# Substitutions in a nanobody against holo-[acyl-carrier-protein] synthase

The starting design is a 115-residue nanobody modelled against helices, loops and a short stretch of strand on holo-[acyl-carrier-protein] synthase from Corynebacterium. Every structure here is predicted, and every binding outcome is inferred from those structures, not measured.

Target sequence: MHVGTDIVQISAFASQLDVSGSTFTRVFTERERRECAAKPSPVASLAARWAAKEAYIKAWAQSRYGSPPAHSDVDFSDIEVVADAFGRVTIALRGSLVDAAPEATSLSLSHDGDYAIAVCVVG

Starting nanobody: QVQLVESGGGLVQAGGSLRLSCAASGFIVSMGTMYWYRQAPGKEREWVAAIYRSGGSTEYADSVKGRFTISRDNAKNTVYLQMNSLKPEDTAVYYCYVRLGGSYWGQGTQVTVSA

Numbering is sequential along each chain, with no antibody scheme. Residues belong to the nanobody unless marked as the target's.

All three binding loops (CDRs) take part. In CDR1, Met31 lies against target Val8, Ala12, Phe13 and Gln16. In CDR2, Arg53 forms a salt bridge with target Asp6. In CDR3, Leu100 meets target Gln16, Phe24 and Trp50. Each mutant is made from, and compared with, the best design so far, called the template.

## Histidine in place of Phe27

What does a more polar ring do in CDR1?

Prediction: The mutant is less likely to bind, by the model. Phe27 only grazes target Gln16, and the mutant cannot be placed reliably, so contacts do not explain the loss.

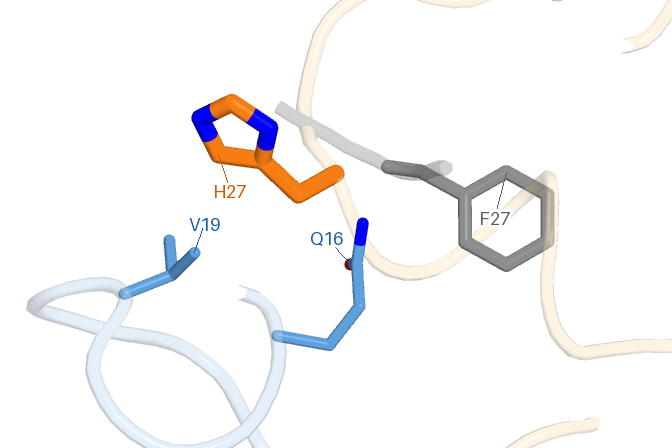
Histidine (orange) in place of Phe27 (gray), with target Gln16 and Val19 (blue). Here and below, any dashes link polar atoms that lie close in one sampled model; the text counts only contacts that most of the models share.

## Phenylalanine in place of Arg99

How does CDR3 respond when a charge becomes a ring?

Prediction: The substitution is predicted to destabilize the complex. Phenylalanine rests against target Val74, Asp75 and Phe76 but loses arginine's hydrogen bond to the target Val74 backbone. This acidic stretch probably prefers a positive hydrogen-bond donor.

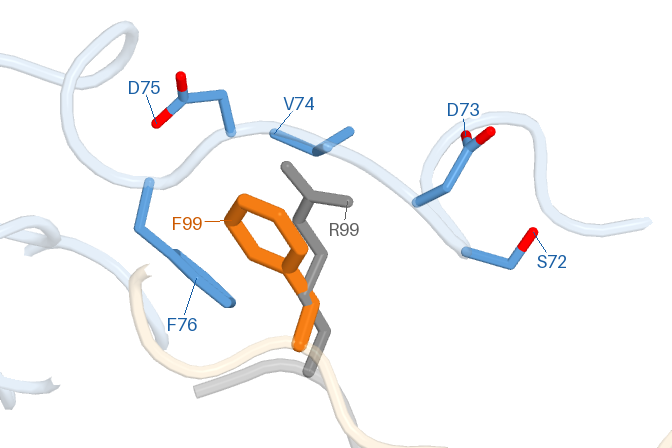
Phenylalanine in place of Arg99, with target Ser72 through Phe76.

## Phenylalanine in place of Ile28, Met31 and Leu100

What follows from adding rings to CDR1 and CDR3?

Prediction: Binding becomes less likely, by the model. Phe28 and Phe31 touch more of the target, but backbone hydrogen bonds to target Trp50 (from position 31) and Gln16 (from Gly26) disappear, and position 100 leaves target Trp50. No single substitution can be blamed.

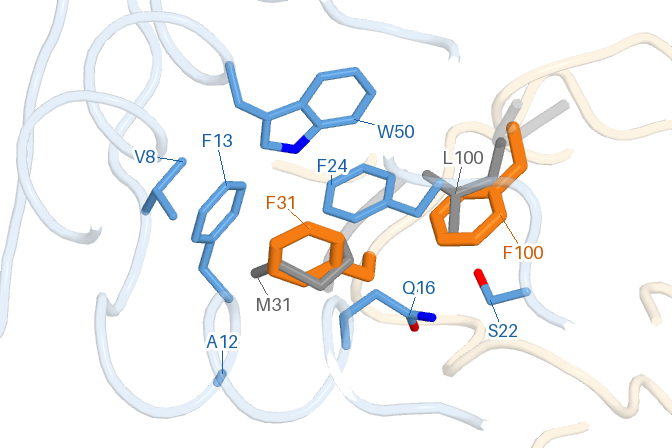
Phenylalanine in place of Met31 and Leu100, with target Phe13, Gln16, Phe24 and Trp50.

## Proline in place of Gly26, tyrosine in place of Arg99, valine in place of Leu100

What if CDR1 stiffens while CDR3 changes shape?

Prediction: The combination is predicted to destabilize the complex greatly. The original residues contact target Gln16, Val74 and Phe24, respectively. The mutant has no dependable placement, and the causes cannot be separated.

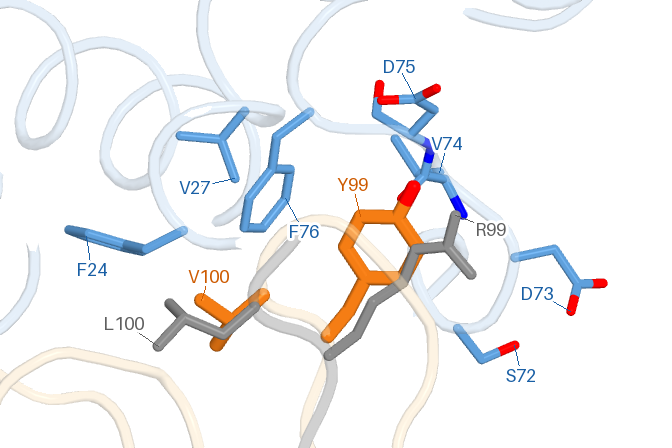
Tyrosine in place of Arg99 and valine in place of Leu100, with target Phe24, Asp73 and Val74.

## Tryptophan in place of Phe27 and Tyr35, lysine in place of Arg53

How do larger CDR1 rings combine with a different positive residue in CDR2?

Prediction: Together they are predicted to stabilize the complex, and this mutant becomes the template. Trp27 lies against target Gln16 and Phe24. Position 35 trades contact with target Ser72 for a hydrogen bond to the target Ala70 backbone. Lys53 keeps the salt bridge and adds hydrogen bonds with target Ile7 and Lys58. This mutant alone cannot apportion credit.

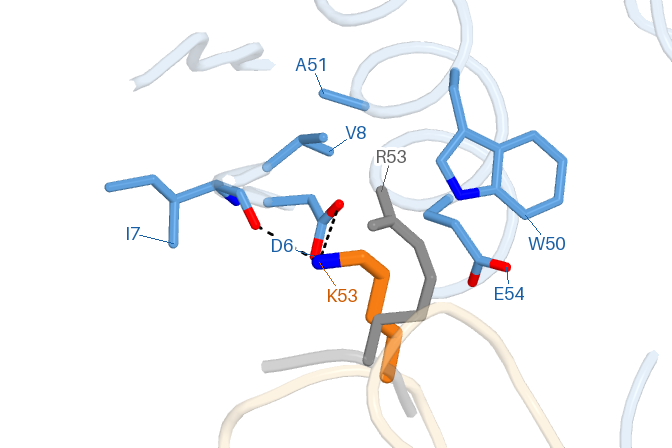
Lysine in place of Arg53, with target Asp6, Ile7 and Glu54.

## Glutamate in place of Gly26

What does an acidic side chain do at the start of CDR1?

Prediction: The model makes binding far less likely. Gly26 only brushes target Gln16 and Val19, and the mutant's placement is uncertain. The loop may need glycine's backbone freedom, though the contacts cannot show this.

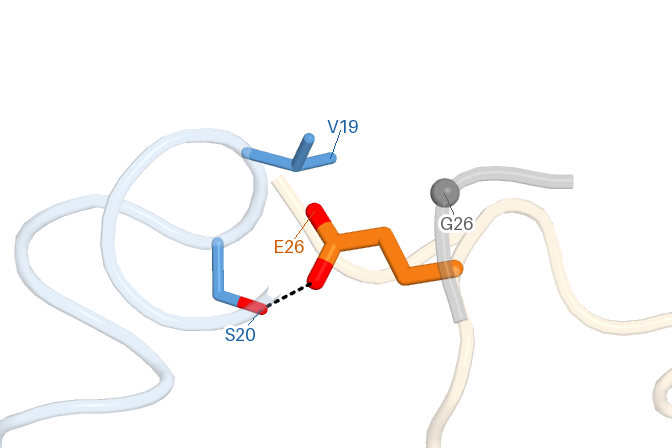
Glutamate in place of Gly26, with target Val19 and Ser20.

## Phenylalanine in place of Trp27

What happens when this CDR1 position alone reverts?

Prediction: Reversion is predicted to destabilize the complex. Phenylalanine loses target Phe24 and scarcely reaches target Gln16, suggesting that tryptophan's larger ring helps by spanning both.

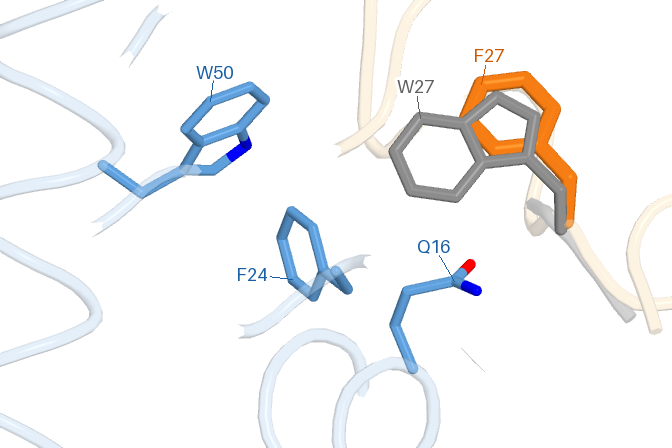
Phenylalanine in place of Trp27, with target Gln16, Phe24 and Trp50.

## Arginine in place of Lys53

How do the two positive residues compare in CDR2?

Prediction: With arginine, the nanobody is less likely to bind, by the model. The salt bridge to target Asp6 survives, but hydrogen bonds to the target's Ile7 backbone and Lys58 do not. Lysine's compact tip apparently fits better at equal charge.

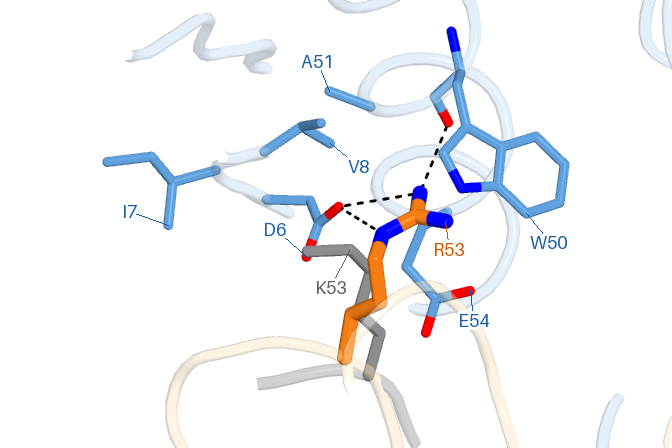
Arginine in place of Lys53, with target Asp6, Ile7, Val8 and Glu54.

## Phenylalanine in place of Tyr52

Does this CDR2 hydroxyl matter?

Prediction: Modelled stability is about the same, and the template keeps tyrosine. Both rings sit against target Ile57 and Ala61, so the ring seems to do the work in this template.

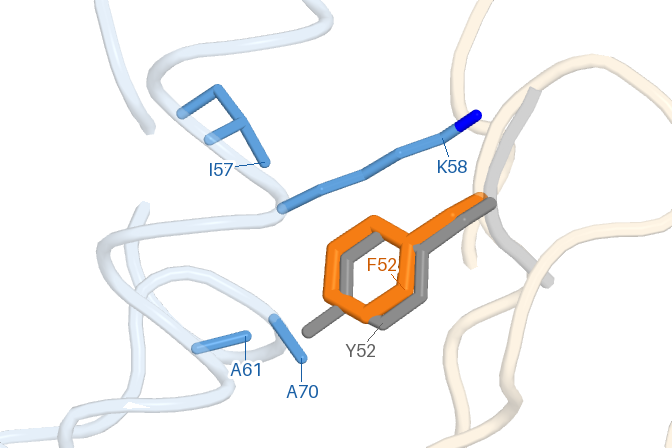
Phenylalanine in place of Tyr52, with target Ile57, Lys58, Ala61 and Ala70.

## Methionine in place of Glu59

What comes of making this CDR2 position nonpolar?

Prediction: Binding is about as likely as before, by the model, so glutamate stays. Methionine settles against target Ala61 and Pro68, whereas glutamate hardly reaches the surface. Contacts elsewhere are both gained and lost, perhaps cancelling out.

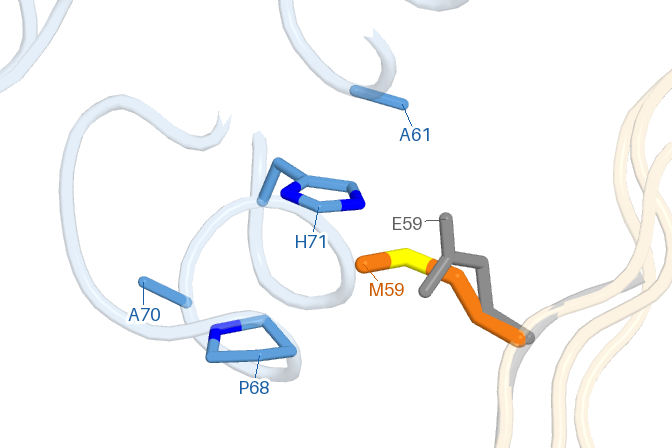
Methionine in place of Glu59, with target Ala61, Pro68 and Ala70.

## Arginine in place of Ser54

How does a long, positive side chain fare beside Lys53?

Prediction: It is predicted to destabilize the complex severely. Arginine touches target Ile7 but gives up serine's hydrogen bonds to target Asp6 and Lys58, and CDR3 loses contacts too. Its bulk, or repulsion from target Lys58, may shift the nanobody.

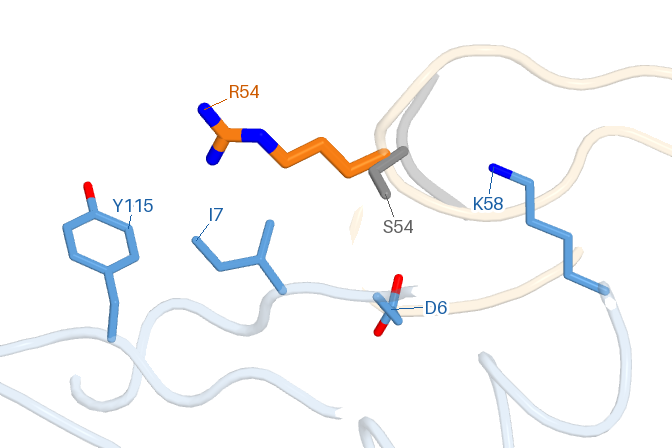
Arginine in place of Ser54, with target Asp6, Ile7 and Lys58.

## Alanine in place of Gly32, glycine in place of Tyr52, arginine in place of Tyr104

What if all three CDRs change together?

Prediction: This mutant is far less likely to bind, by the model, and no trustworthy arrangement emerges. In the template, Gly32 skims target Trp50 and Glu54, Tyr52 covers target Ile57 and Ala61, and Tyr104 hydrogen-bonds to target Thr23. Any of the substitutions could be responsible.

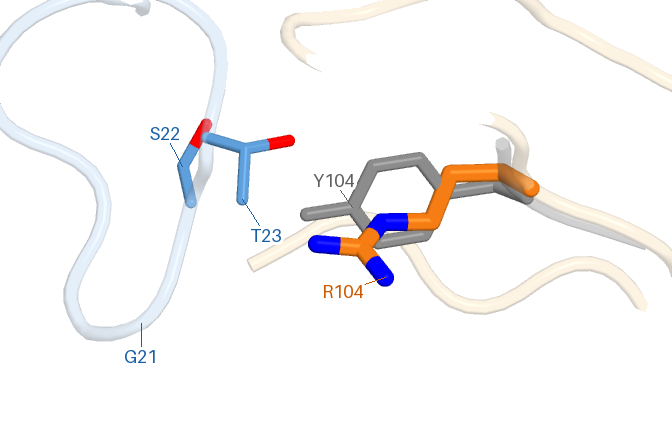
Arginine in place of Tyr104, overlaid on the template's pose, with target Gly21, Ser22 and Thr23.

## Serine in place of Gly102

What does a small polar side chain do here in CDR3?

Prediction: Serine is predicted to stabilize the complex and joins the template. It keeps the backbone hydrogen bond to target Thr23 and now also nestles against that residue, while Val2 gains contact with target Ser22. It plausibly fills a small gap.

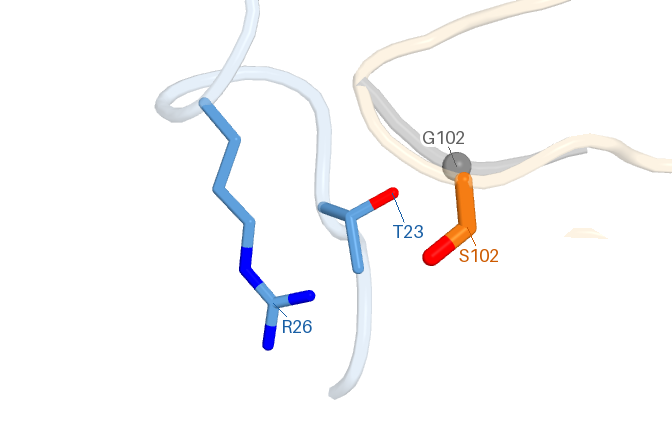
Serine in place of Gly102, with target Thr23 and Arg26.

## Glycine in place of Ser54

What happens without this CDR2 side chain?

Prediction: Binding is more likely, by the model, and glycine is carried forward. Serine's contacts in this template, with target Thr5 and Asp6, vanish, and glycine merely brushes target Lys58. However, the Lys53 backbone regains its hydrogen bond to target Lys58, so extra room or flexibility may help the loop settle.

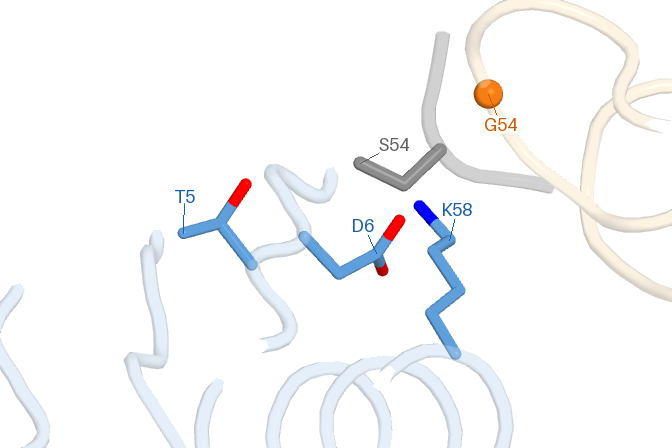
Glycine in place of Ser54, with target Thr5, Asp6 and Lys58.

## Tyrosine in place of Trp35

Does ring size matter at this end of CDR1?

Prediction: Computed stability is essentially unchanged, and tryptophan stays. Either ring contacts target Ala70, suggesting that the larger one is not essential.

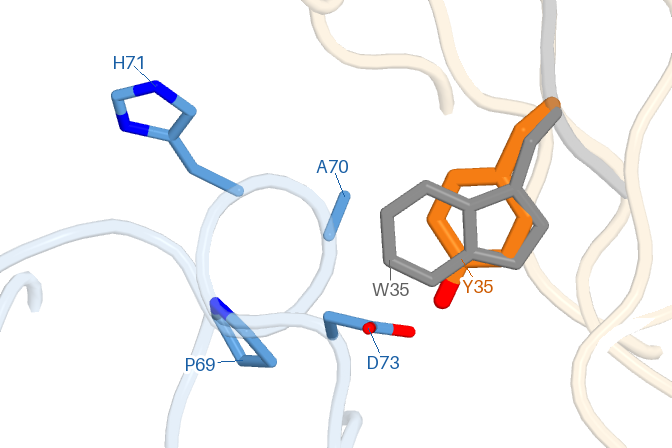
Tyrosine in place of Trp35, with target Pro69, Ala70 and His71.

## Tryptophan in place of Met31

How does a bulky ring fare in the middle of CDR1?

Prediction: The substitution is predicted to destabilize the complex sharply. Methionine fits against target Ala12, Phe13 and Trp50, whereas the mutant cannot be positioned with confidence. A rigid ring may crowd this site, which would also fit the earlier mutant containing Phe31.

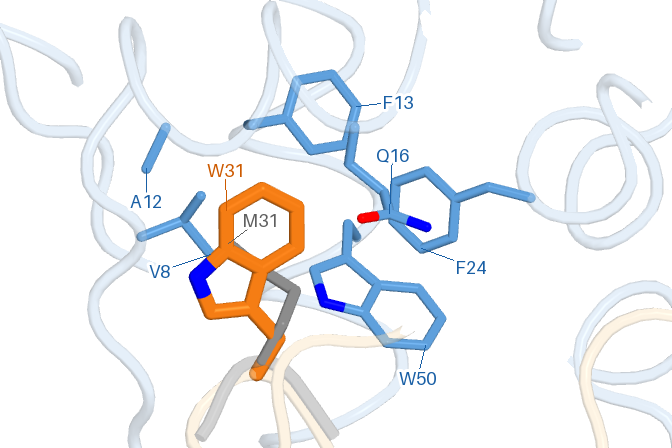
Tryptophan in place of Met31, with target Ala12, Phe13 and Trp50.

## The resulting design

The best design carries tryptophan in place of Phe27 and Tyr35, lysine in place of Arg53, glycine in place of Ser54 and serine in place of Gly102. By the model, it is far more likely to bind than the starting design, and its interface is confidently predicted.

Final nanobody: QVQLVESGGGLVQAGGSLRLSCAASGWIVSMGTMWWYRQAPGKEREWVAAIYKGGGSTEYADSVKGRFTISRDNAKNTVYLQMNSLKPEDTAVYYCYVRLGSSYWGQGTQVTVSA

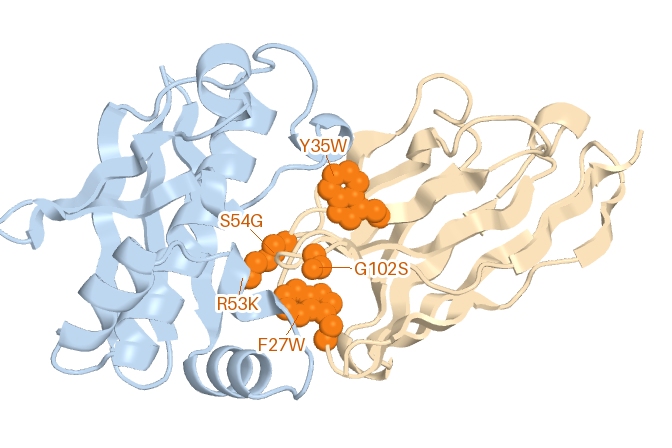
The final complex, with the target pale blue, the nanobody pale orange and side chains that differ from the start as orange spheres.

## What this target wants from a binder

In CDR1, the predictions favor tryptophan at 27, spanning target Gln16 and Phe24, and flexible, nonpolar methionine at 31, against target Phe13 and Trp50. Either tyrosine or tryptophan serves at 35.

In CDR2, they favor lysine at 53, reaching the target's Asp6 and Ile7 backbone, with glycine beside it. An aromatic ring at 52 covers target Ile57 and Ala61.

In CDR3, they favor arginine at 99, which in the final model forms salt bridges with target Asp73 and Asp75, and serine at 102, against target Thr23 and Arg26. Leu100 and Tyr104 also engage target Thr23, though neither is tested alone.

The predictions argue against glutamate at 26, smaller rings at 27, tryptophan at 31, arginine at 54 and phenylalanine at 99. Added nonpolar contact alone does not reliably help: each side chain needs to suit its site and leave neighboring hydrogen bonds room to form.